Designing an antibody Fv against a DUF1488 domain-containing protein

The target, a DUF1488 domain-containing protein from Burkholderiales: MKPAAFYDLSSGTIRFWVLVDEQFVGASVRRESLHYRYSPHNTNDDPLQTFQAHTEELEGIVRRRIASGSREPVMLRDHDLMAG

The starting antibody Fv: VH: DVQLQESGPGLVKPSQSLSLTCTVTGYSITSIAAWNWIRQFPGNELEWMGYITFDGFIEYNPSLKSRISITRDTSKNQFFLQLNPVTTEDTATYYCARSGQRGTRKRYWGQGTLVTVSA VL: DIKMTQSPSLMSASPGEKVTMTCSASSSVDEVYWYQQKPRSSPKPWIYLTDNLYSGVPARFSGSGSGTSYSLTISSMEAEDAATYYCQQNTFYPKTFGAGTKLEIK

The predicted pose of the binder on its target:
């Protein structure tokens, strides 16, 4: 079963897992990246709620990073979120 | 075993279209990977031309963007390069290649096909 | 575009010598890839993600580096290692290659 995504306070990232070829790939995305992409006007946005609202898109981005030969865990970059 | 094989005309006239096919066997082009075109010029310079991913996402080298098209036919397990129009400066050996390392340390490039652009 | 500069462009080594060649990126990249090419053959993927050898690559090869500065090292040169080596980045598009280092056996 897929581990639940969570906000890691010490790194400031959402940690999450994506199913790729019957195995889970670990990934992360910074809360600032989620904020600027999805909720730039919200001074009280919750990064985990923002992640949960956009899970399909973020998982698709992780799959393309893997298809291009990314190291694991996949740490999403700001320009990964821009090229939808 | 995964194999990639380039095919197409070896001689093309200036101002015409270059069309190449990469036939992939042993792995579905819709499985997680990226499918690249790369060329090597007579002076040995290598240039990445672009790719199409397992889910159909395409990225082109900006230097070629006005002239290049990469497409695929998933029912034939093939992907294609079209470059139009060509000049003699497009003379090169053209390679197709798979990216992606998950679950394996294998690498797959085709053997290459020389395309000469000459009047 | 990220320019990849390889140095030296040409070098020679005797059997048993340690060989080091360098690859510099015009801006910081996450990792580099290395290819070996012999005359009349296609380039062969050699090292991925800076320091991982592809299957079948001899253990005498290694890669290292970070940021803008990367290297390929052969711990003890063998005659079969004579080839041209290319580095590549794929952090930023377009993916770009260096011009190569030609390594000859003395």
């Amino acid at each position: 079963m897929k581990p639940a995504a969570f906000y890691d306070l010490s790194s400031g990232t959402i940690r999450f897992w994506v199913l790729v070829d019957e195995q889970f790939v670990g990934a992360s995305v910074r809360r600032e990246s989620l904020h600027y992409r999805y909720s730039p006007h919200n001074t009280n946005d919750d990064p985990l709620q923002t992640f949960q609202a956009h899970t399909e898109e973020l998982e698709g981005i992780v799959r393309r990073r893997i298809a291009s030969g990314s190291r694991e865990p996949v740490m999403l970059r700001d320009h990964d979120l821009m090229a939808g | 075993d995964v194999q990639l094989q380039e095919s197409g005309p070896g001689l093309v006239k200036p101002s015409q279209s270059l069309s190449l096919t990469c036939t992939v066997t042993g792995y579905s082009i819709t499985s997680i990977a990226a499918w690249n075109w790369i060329r090597q010029f007579p002076g040995n310079e290598l240039e990445w031309m672009g790719y199409i991913t397992f889910d159909g996402f395409i990225e082109y080298n900006p230097s070629l963007k006005s002239r290049i098209s990469i497409t695929r036919d998933t029912s034939k397990n093939q992907f294609f390069l079209q470059l139009n129009p060509v000049t003699t400066e497009d003379t090169a050996t053209y390679y197709c290649a798979r990216s992606g390392q998950r679950g394996t340390r294998k690498r797959y490039w085709g053997q290459g096909t020389l395309v000469t652009v000459s009047a | 575009d990220i320019k990849m500069t390889q140095s030296p462009s040409l070098m020679s080594a005797s059997p048993g010598e340690k060989v080091t060649m360098t690859c510099s990126a015009s801006s910081s990249v996450d990792e580099v890839y290395w290819y070996q090419q012999k005359p009349r053959s296609s380039p062969k993927p050699w090292i991925y993600l800076t320091d991982n050898l592809y299957s079948g690559v001899p253990a005498r090869f290694s890669g290292s580096g970070s940021g803008t500065s990367y290297s390929l090292t052969i711990s003890s040169m063998e005659a079969e290692d004579a080839a041209t080596y290319y580095c590549q980045q794929n952090t930023f598009y377009p993916k770009t290659f260096g011009a190569g280092t030609k390594l000859e056996i003395k």

Binder residues carry H: for the heavy chain or L: for the light chain, and target residues have no prefix. Numbering is sequential along each chain and follows no antibody scheme. All structures and effects on binding were computed, not measured.

The site centred on a target helix bearing R63, R64, I66, A67 and S68, and on the following loop. H:I32 lay against V20, R63, I66 and A67, H:A34 made a backbone hydrogen bond with A67, and H:F54, H:D55 and H:F57 gathered around R64. H:R102 reached E72, while L:E31 and L:D30 formed salt bridges with R71 and R77, respectively. Each candidate was made from the running best, initially this design, and compared with it.

Candidate 1 combined H:Y51E, H:R102Y and L:D30W and was predicted to be severely damaging. H:R102 had paired with E72, hydrogen bonded to the F24 backbone and rested on V25 and I66, while H:Y51 had grazed S68. Neutral aromatics could not preserve the salt bridges to E72 and R77, a possible cause, but the complex could not be modelled reliably.

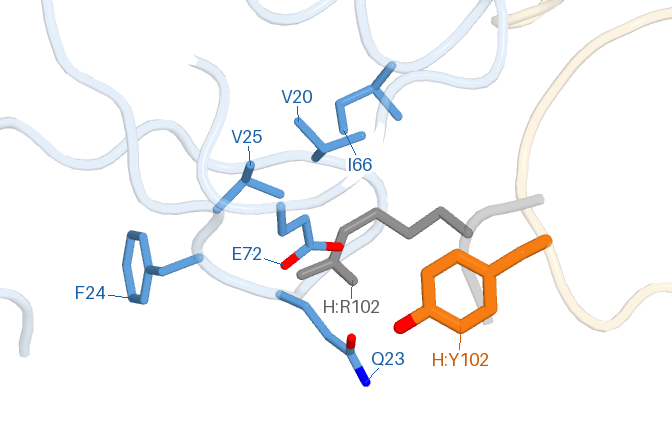
H:R102Y is shown near target F24, V25, I66 and E72, with the old side chain gray, the new one orange and target residues blue. Here and below, any dashes link polar atoms that lie close in one sampled model; the description keeps to bonds found in a majority of the models.

Candidate 2 carried H:A33M alone, and the modelled interface deteriorated. Alanine and methionine both only brushed A67, so the contacts did not explain the loss.

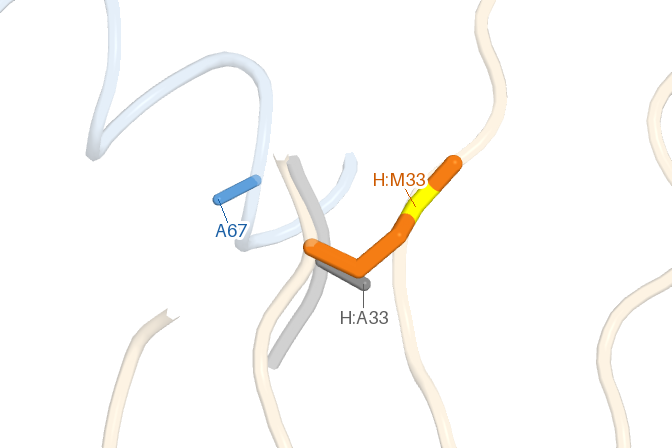
H:A33M is shown beside target A67.

Candidate 3 paired H:I32N with H:D55H, and the modelled interface deteriorated sharply. No dependable arrangement emerged. Asparagine put a polar amide where isoleucine had covered V20, I66 and A67, and histidine removed the negative charge facing R64. Either could have been responsible.

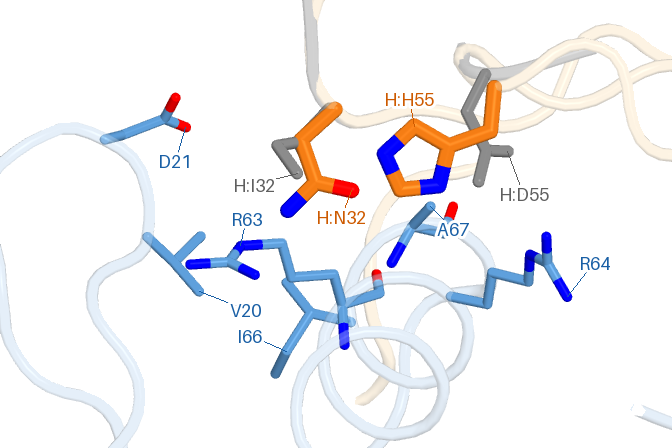
H:I32N and H:D55H are laid onto the earlier pose, near target V20, R63, R64, I66 and A67.

Candidate 4, with H:A34I, H:F54Y and H:F57D, was predicted to be very damaging. Its placement was uncertain, leaving only the old contacts as a guide. H:F54 had lain across R63, R64 and A67, and H:F57 against R64. Altering those rings, or adding a branched side chain where H:A34 approached A67, may have spoiled the fit to the helix.

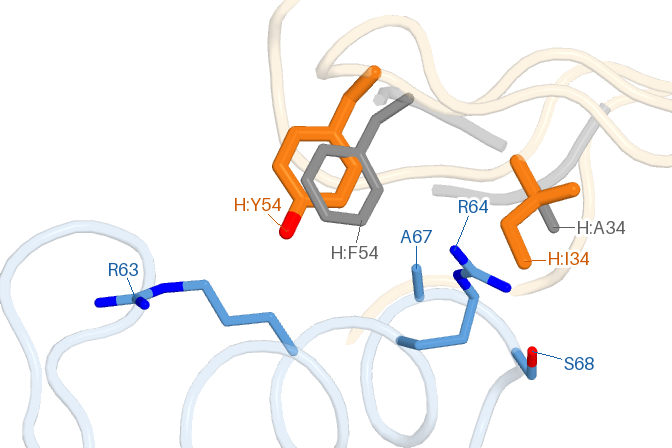
H:F54Y and H:A34I are shown with target R63, R64, A67 and S68.

Candidate 5 introduced H:R102S and L:L49G, with a large predicted loss. Serine lacked the reach and charge that had engaged E72, and glycine removed the leucine side chain resting on R71. With no trustworthy model of the complex, any new contacts remained unknown.

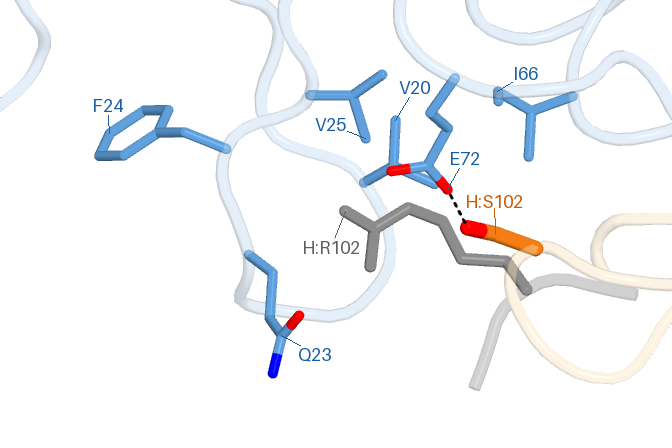
H:R102S is shown near target F24, V25, I66 and E72.

In candidate 6, H:A34V and L:F92L were together predicted to be damaging. Valine touched A67 and S68 but lost alanine's backbone hydrogen bond to A67, perhaps because its branch held the backbones apart. Leucine at L:92 scarcely reached H79, which the phenylalanine ring had leaned against.

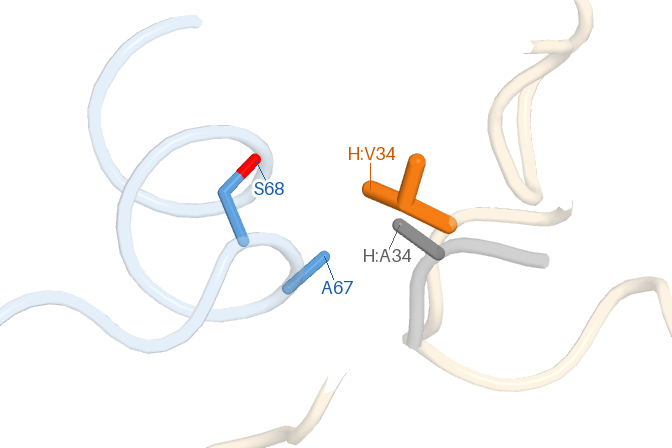
H:A34V is shown with target A67 and S68.

Candidate 7 made the single substitution H:S99W, which was predicted to be tolerated. Serine had sat against S68, whereas tryptophan only skimmed A67 and S68. Elsewhere, H:R102 gained a hydrogen bond to the Q23 backbone, H:R105 engaged G69 and the S70 backbone, and L:F92 lost its packing with H79. These shifts may have cancelled out, and the substitution was not kept.

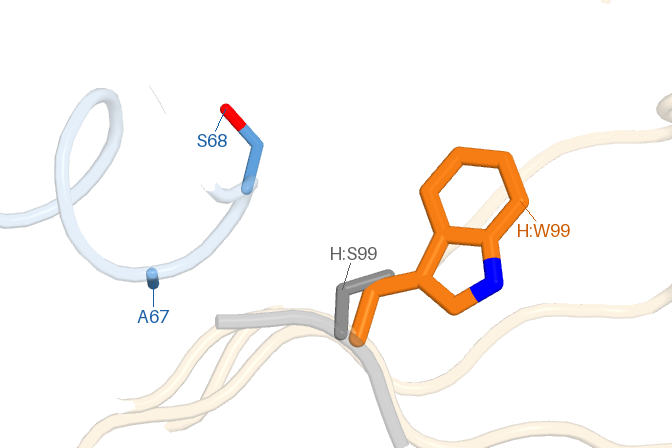
H:S99W is shown with target A67 and S68.

With H:A33P, L:D30F and L:L49I in candidate 8, the modelled interface deteriorated greatly. The Fv had no well-defined position on the target. Proline may have distorted the backbone near A67, phenylalanine could not replace the salt bridge to R77, and isoleucine reshaped the surface offered to R71.

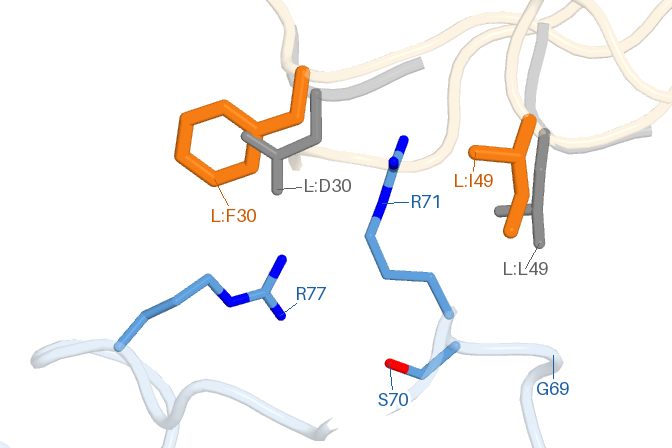
L:D30F and L:L49I are laid onto the earlier pose, near target G69, S70, R71 and R77.

Candidate 9 combined H:I32L, H:Y51R and H:Q101R, and the modelled interface improved. H:Q101 had made no lasting contact, but arginine there lay along I66 and formed a salt bridge with E72. Its long hydrocarbon stem and charged tip suited a hydrophobic patch bordered by acid. H:R51 hydrogen bonded to S68, which tyrosine had only grazed, while H:L32 retained just A67 from isoleucine's broader footprint.

The H:A34 backbone bond was lost, and H:R102 shifted from V25 toward G69, S70 and the like-charged R71. The new arginine contacts plausibly outweighed these costs, although no substitution was isolated. All three were carried forward in the new running best.

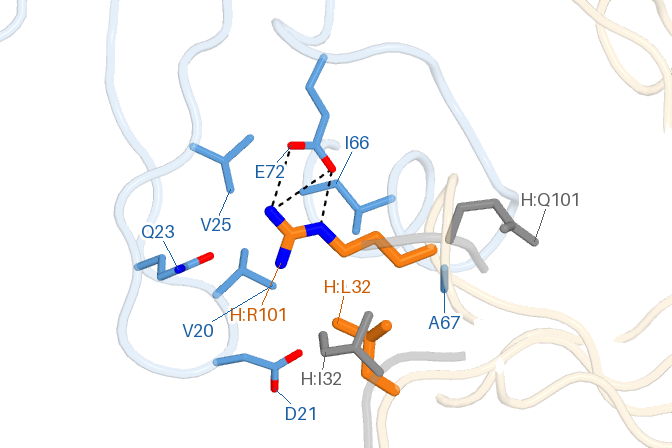
H:I32L and H:Q101R are shown with target V20, D21, I66, A67 and E72.

Candidate 10 paired H:S99A with H:R102G and was predicted to be advantageous. In the running best, H:R102 had pressed against G69, S70 and R71. Glycine merely brushed G69 and probably relieved repulsion from R71, at little cost now that H:R101 served E72. Alanine at H:99 settled against S68, where serine had by then only skimmed A67.

H:G100 also gained a backbone hydrogen bond with A67, and H:F54 and H:D55 closed on R64, though the links from H:R51 to S68 and from L:D30 to R71 disappeared. Both substitutions joined the running best, their separate contributions unknown.

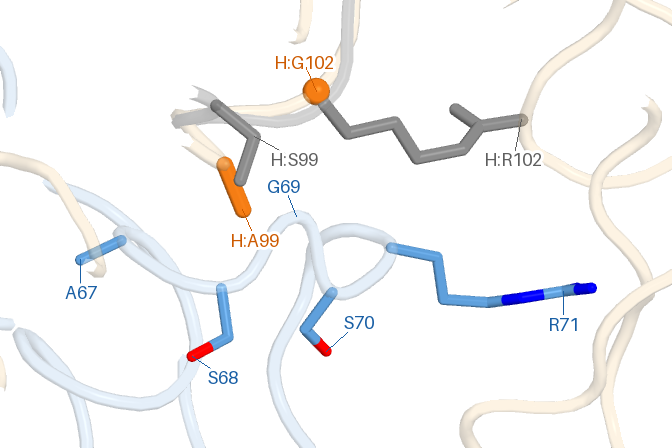
H:R102G and H:S99A are shown along target A67, S68, G69, S70 and R71.

Candidate 11 carried H:E59I, H:R101Y and L:Y93R, a set predicted to be damaging. Isoleucine exchanged a faint touch on A83 for packing with G84, and L:R93 met H79 more fully than tyrosine had and paired with D80. H:Y101 still contacted I66, but lost arginine's salt bridges to D21 and E72 and its backbone bond with I66. Those losses may have exceeded the gains.

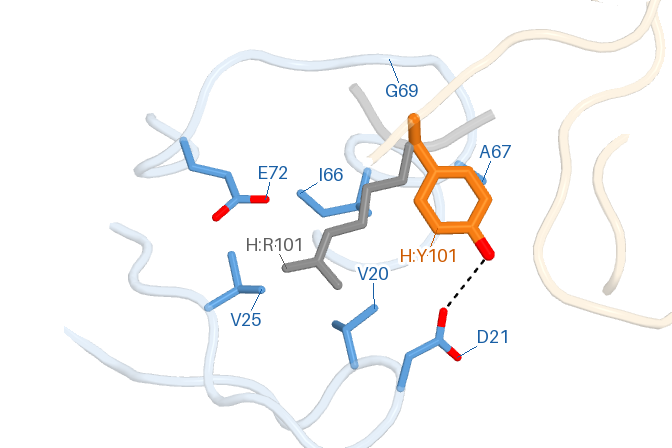
H:R101Y is shown with target D21, I66 and E72.

Candidate 12 introduced H:L32K, H:E59Q and L:L49D, and the modelled interface deteriorated severely. No reliable complex was obtained. Lysine brought positive charge to a position touching R63 and A67, while H:E59 had had little contact to lose. Aspartate at L:49 might seem a natural partner for R71, but it gave up leucine's nonpolar support for that side chain.

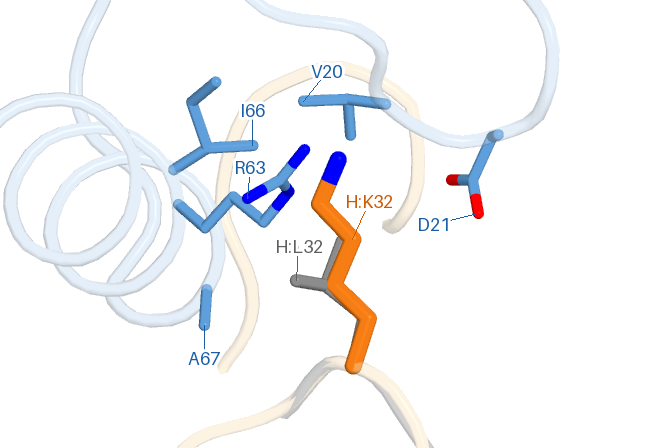
H:L32K is laid onto the earlier pose, near target V20, R63, I66 and A67.

In candidate 13, H:L32M, H:F57Q and H:G102T were predicted to be damaging as a group. Methionine added V20 and I66 to leucine's contacts, and threonine met G69 more closely than glycine had. However, glutamine kept R64 while losing the ring's contact with G84, and H:R101 lost its backbone bond to I66. Extra packing in one place did not ensure a better prediction overall.

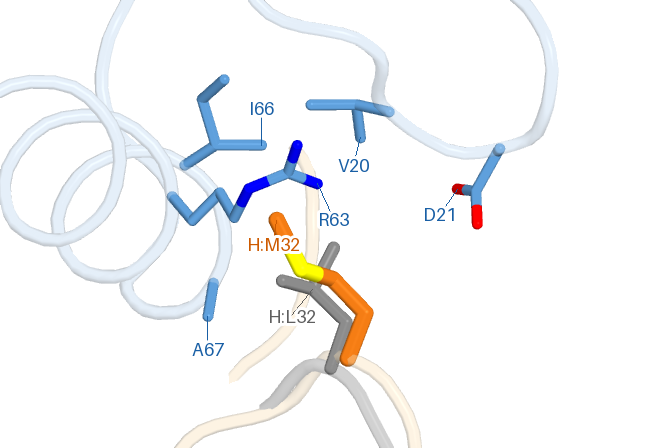
H:L32M is shown with target V20, R63, I66 and A67.

Candidate 14 brought together H:F54L, H:R101W and H:R105P, and was predicted to be highly damaging. Its binding geometry was unresolved. H:R101 had paired with D21 and E72, and H:R105 with D21, so these acids presumably lost their partners. Leucine also removed the flat ring lying across R63, R64 and A67.

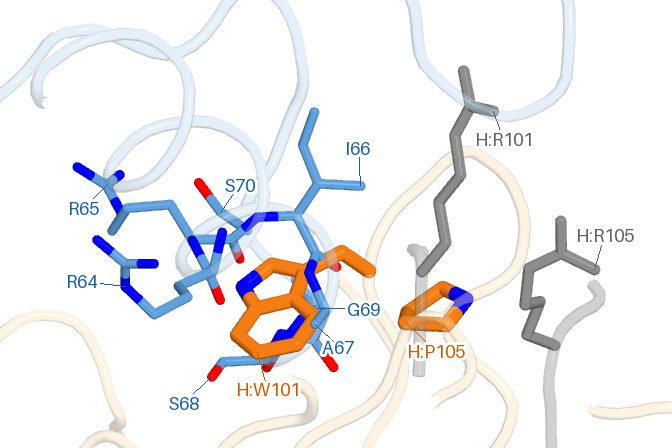
H:R101W and H:R105P are laid onto the earlier pose, along target R64 through S70.

With H:F54Y, H:A99L and L:L49E in candidate 15, the modelled interface deteriorated greatly. Tyrosine kept R63 and A67 but lost R64, leucine made only glancing contact with S68 and G69, and glutamate failed to engage R71 despite its opposite charge. H:R101 lost its links to D21 and the I66 backbone, and H:G100 its bond to A67. Renewed hydrogen bonds from H:A34 to A67 and H:R51 to S68 apparently did not compensate.

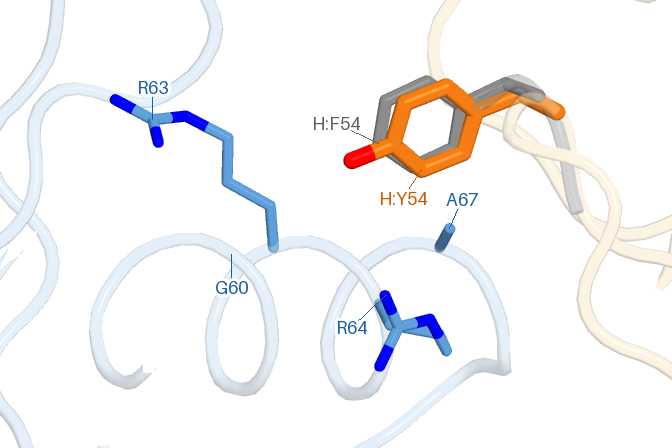
H:F54Y is shown with target G60, R63, R64 and A67.

Candidate 16 contained H:G100W, H:R101I and L:F92Y, and the predicted damage was large. The new contacts could not be established. Tryptophan may have crowded the spot where glycine bonded to the A67 backbone, and isoleucine had no charge to offer D21 or E72. L:F92 had been only lightly touching R77.

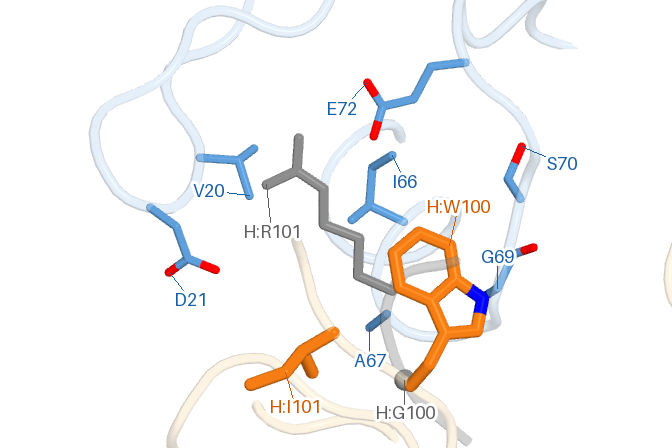
H:R101I and H:G100W are shown with target D21, I66, A67 and E72.

Candidate 17 carried L:E31Y alone and was predicted to be tolerated. The salt bridge with R71 gave way to ring packing against S70 and R71, suggesting that either chemistry could serve here. The running best retained glutamate.

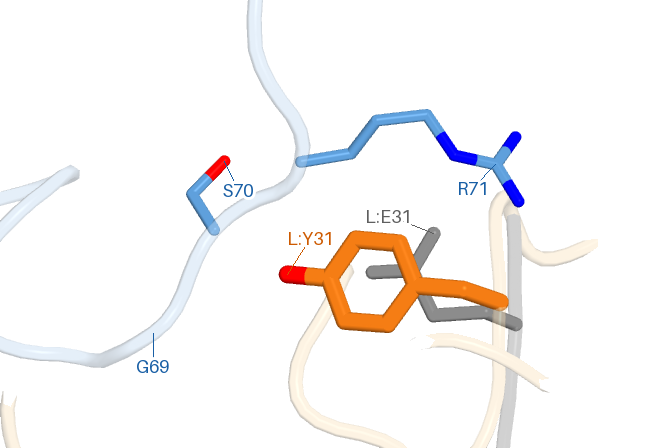
L:E31Y is shown with target G69, S70 and R71.

Candidate 18 made the single substitution H:R107P, and the modelled interface improved. Arginine had hydrogen bonded to the S68 backbone, whereas proline had no persistent target contact, so the benefit was probably indirect, perhaps through restraint of the CDR-H3 loop. H:A34 regained its backbone bond to A67 and rested on S68, and H:R51 again bonded to S68. Hydrogen bonds from H:G100 to A67, H:R101 to I66 and L:Y33 to G69 were lost. The substitution was kept.

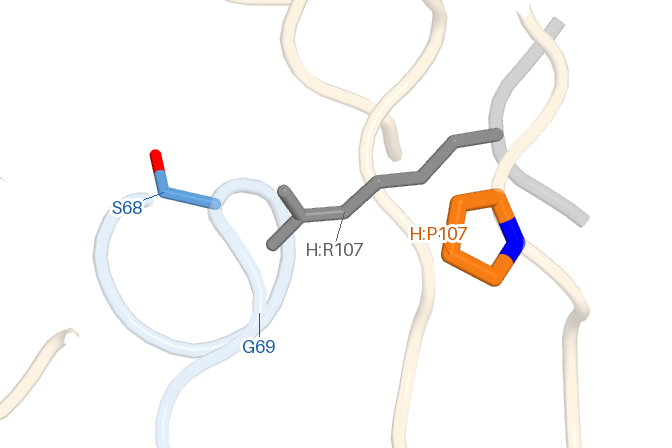
H:R107P is shown with target S68 and G69.

Candidate 18 was the overall best, with a predicted interface far better than the starting one. It carried H:I32L, H:Y51R, H:S99A, H:Q101R, H:R102G and H:R107P, with an unchanged light chain.

Its sequence: VH: DVQLQESGPGLVKPSQSLSLTCTVTGYSITSLAAWNWIRQFPGNELEWMGRITFDGFIEYNPSLKSRISITRDTSKNQFFLQLNPVTTEDTATYYCARAGRGGTRKPYWGQGTLVTVSA VL: DIKMTQSPSLMSASPGEKVTMTCSASSSVDEVYWYQQKPRSSPKPWIYLTDNLYSGVPARFSGSGSGTSYSLTISSMEAEDAATYYCQQNTFYPKTFGAGTKLEIK

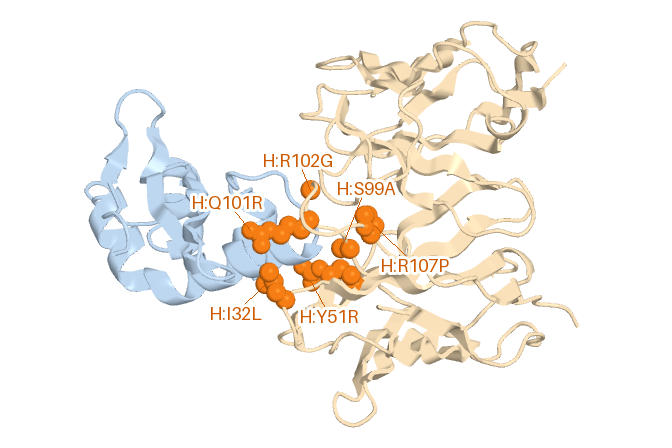
The whole final complex is shown with the target pale blue, the binder pale orange and side chains that differ from the start as orange spheres.

The predictions favored a binder that fitted closely around A67 and S68 and matched the charges on either side. In the best model, alanines at H:34 and H:99 sat against S68, H:R51 hydrogen bonded to it, and nonpolar H:L32 covered A67. Phenylalanines at H:54 and H:57 and an aspartate at H:55 held R64, while arginine at H:101 crossed I66 and paired with D21 and E72. With that arginine present, the favored loop had glycine at H:102 and proline at H:107. Target R71 was met by leucine at L:49 and by glutamate or tyrosine at L:31.

The predictions disfavored methionine at H:33, along with combinations that replaced H:R101 or L:L49, altered the residues around R64, enlarged H:A34 or made H:32 polar. Because those substitutions came in groups, they were weaker evidence about any one position than the substitutions tested alone.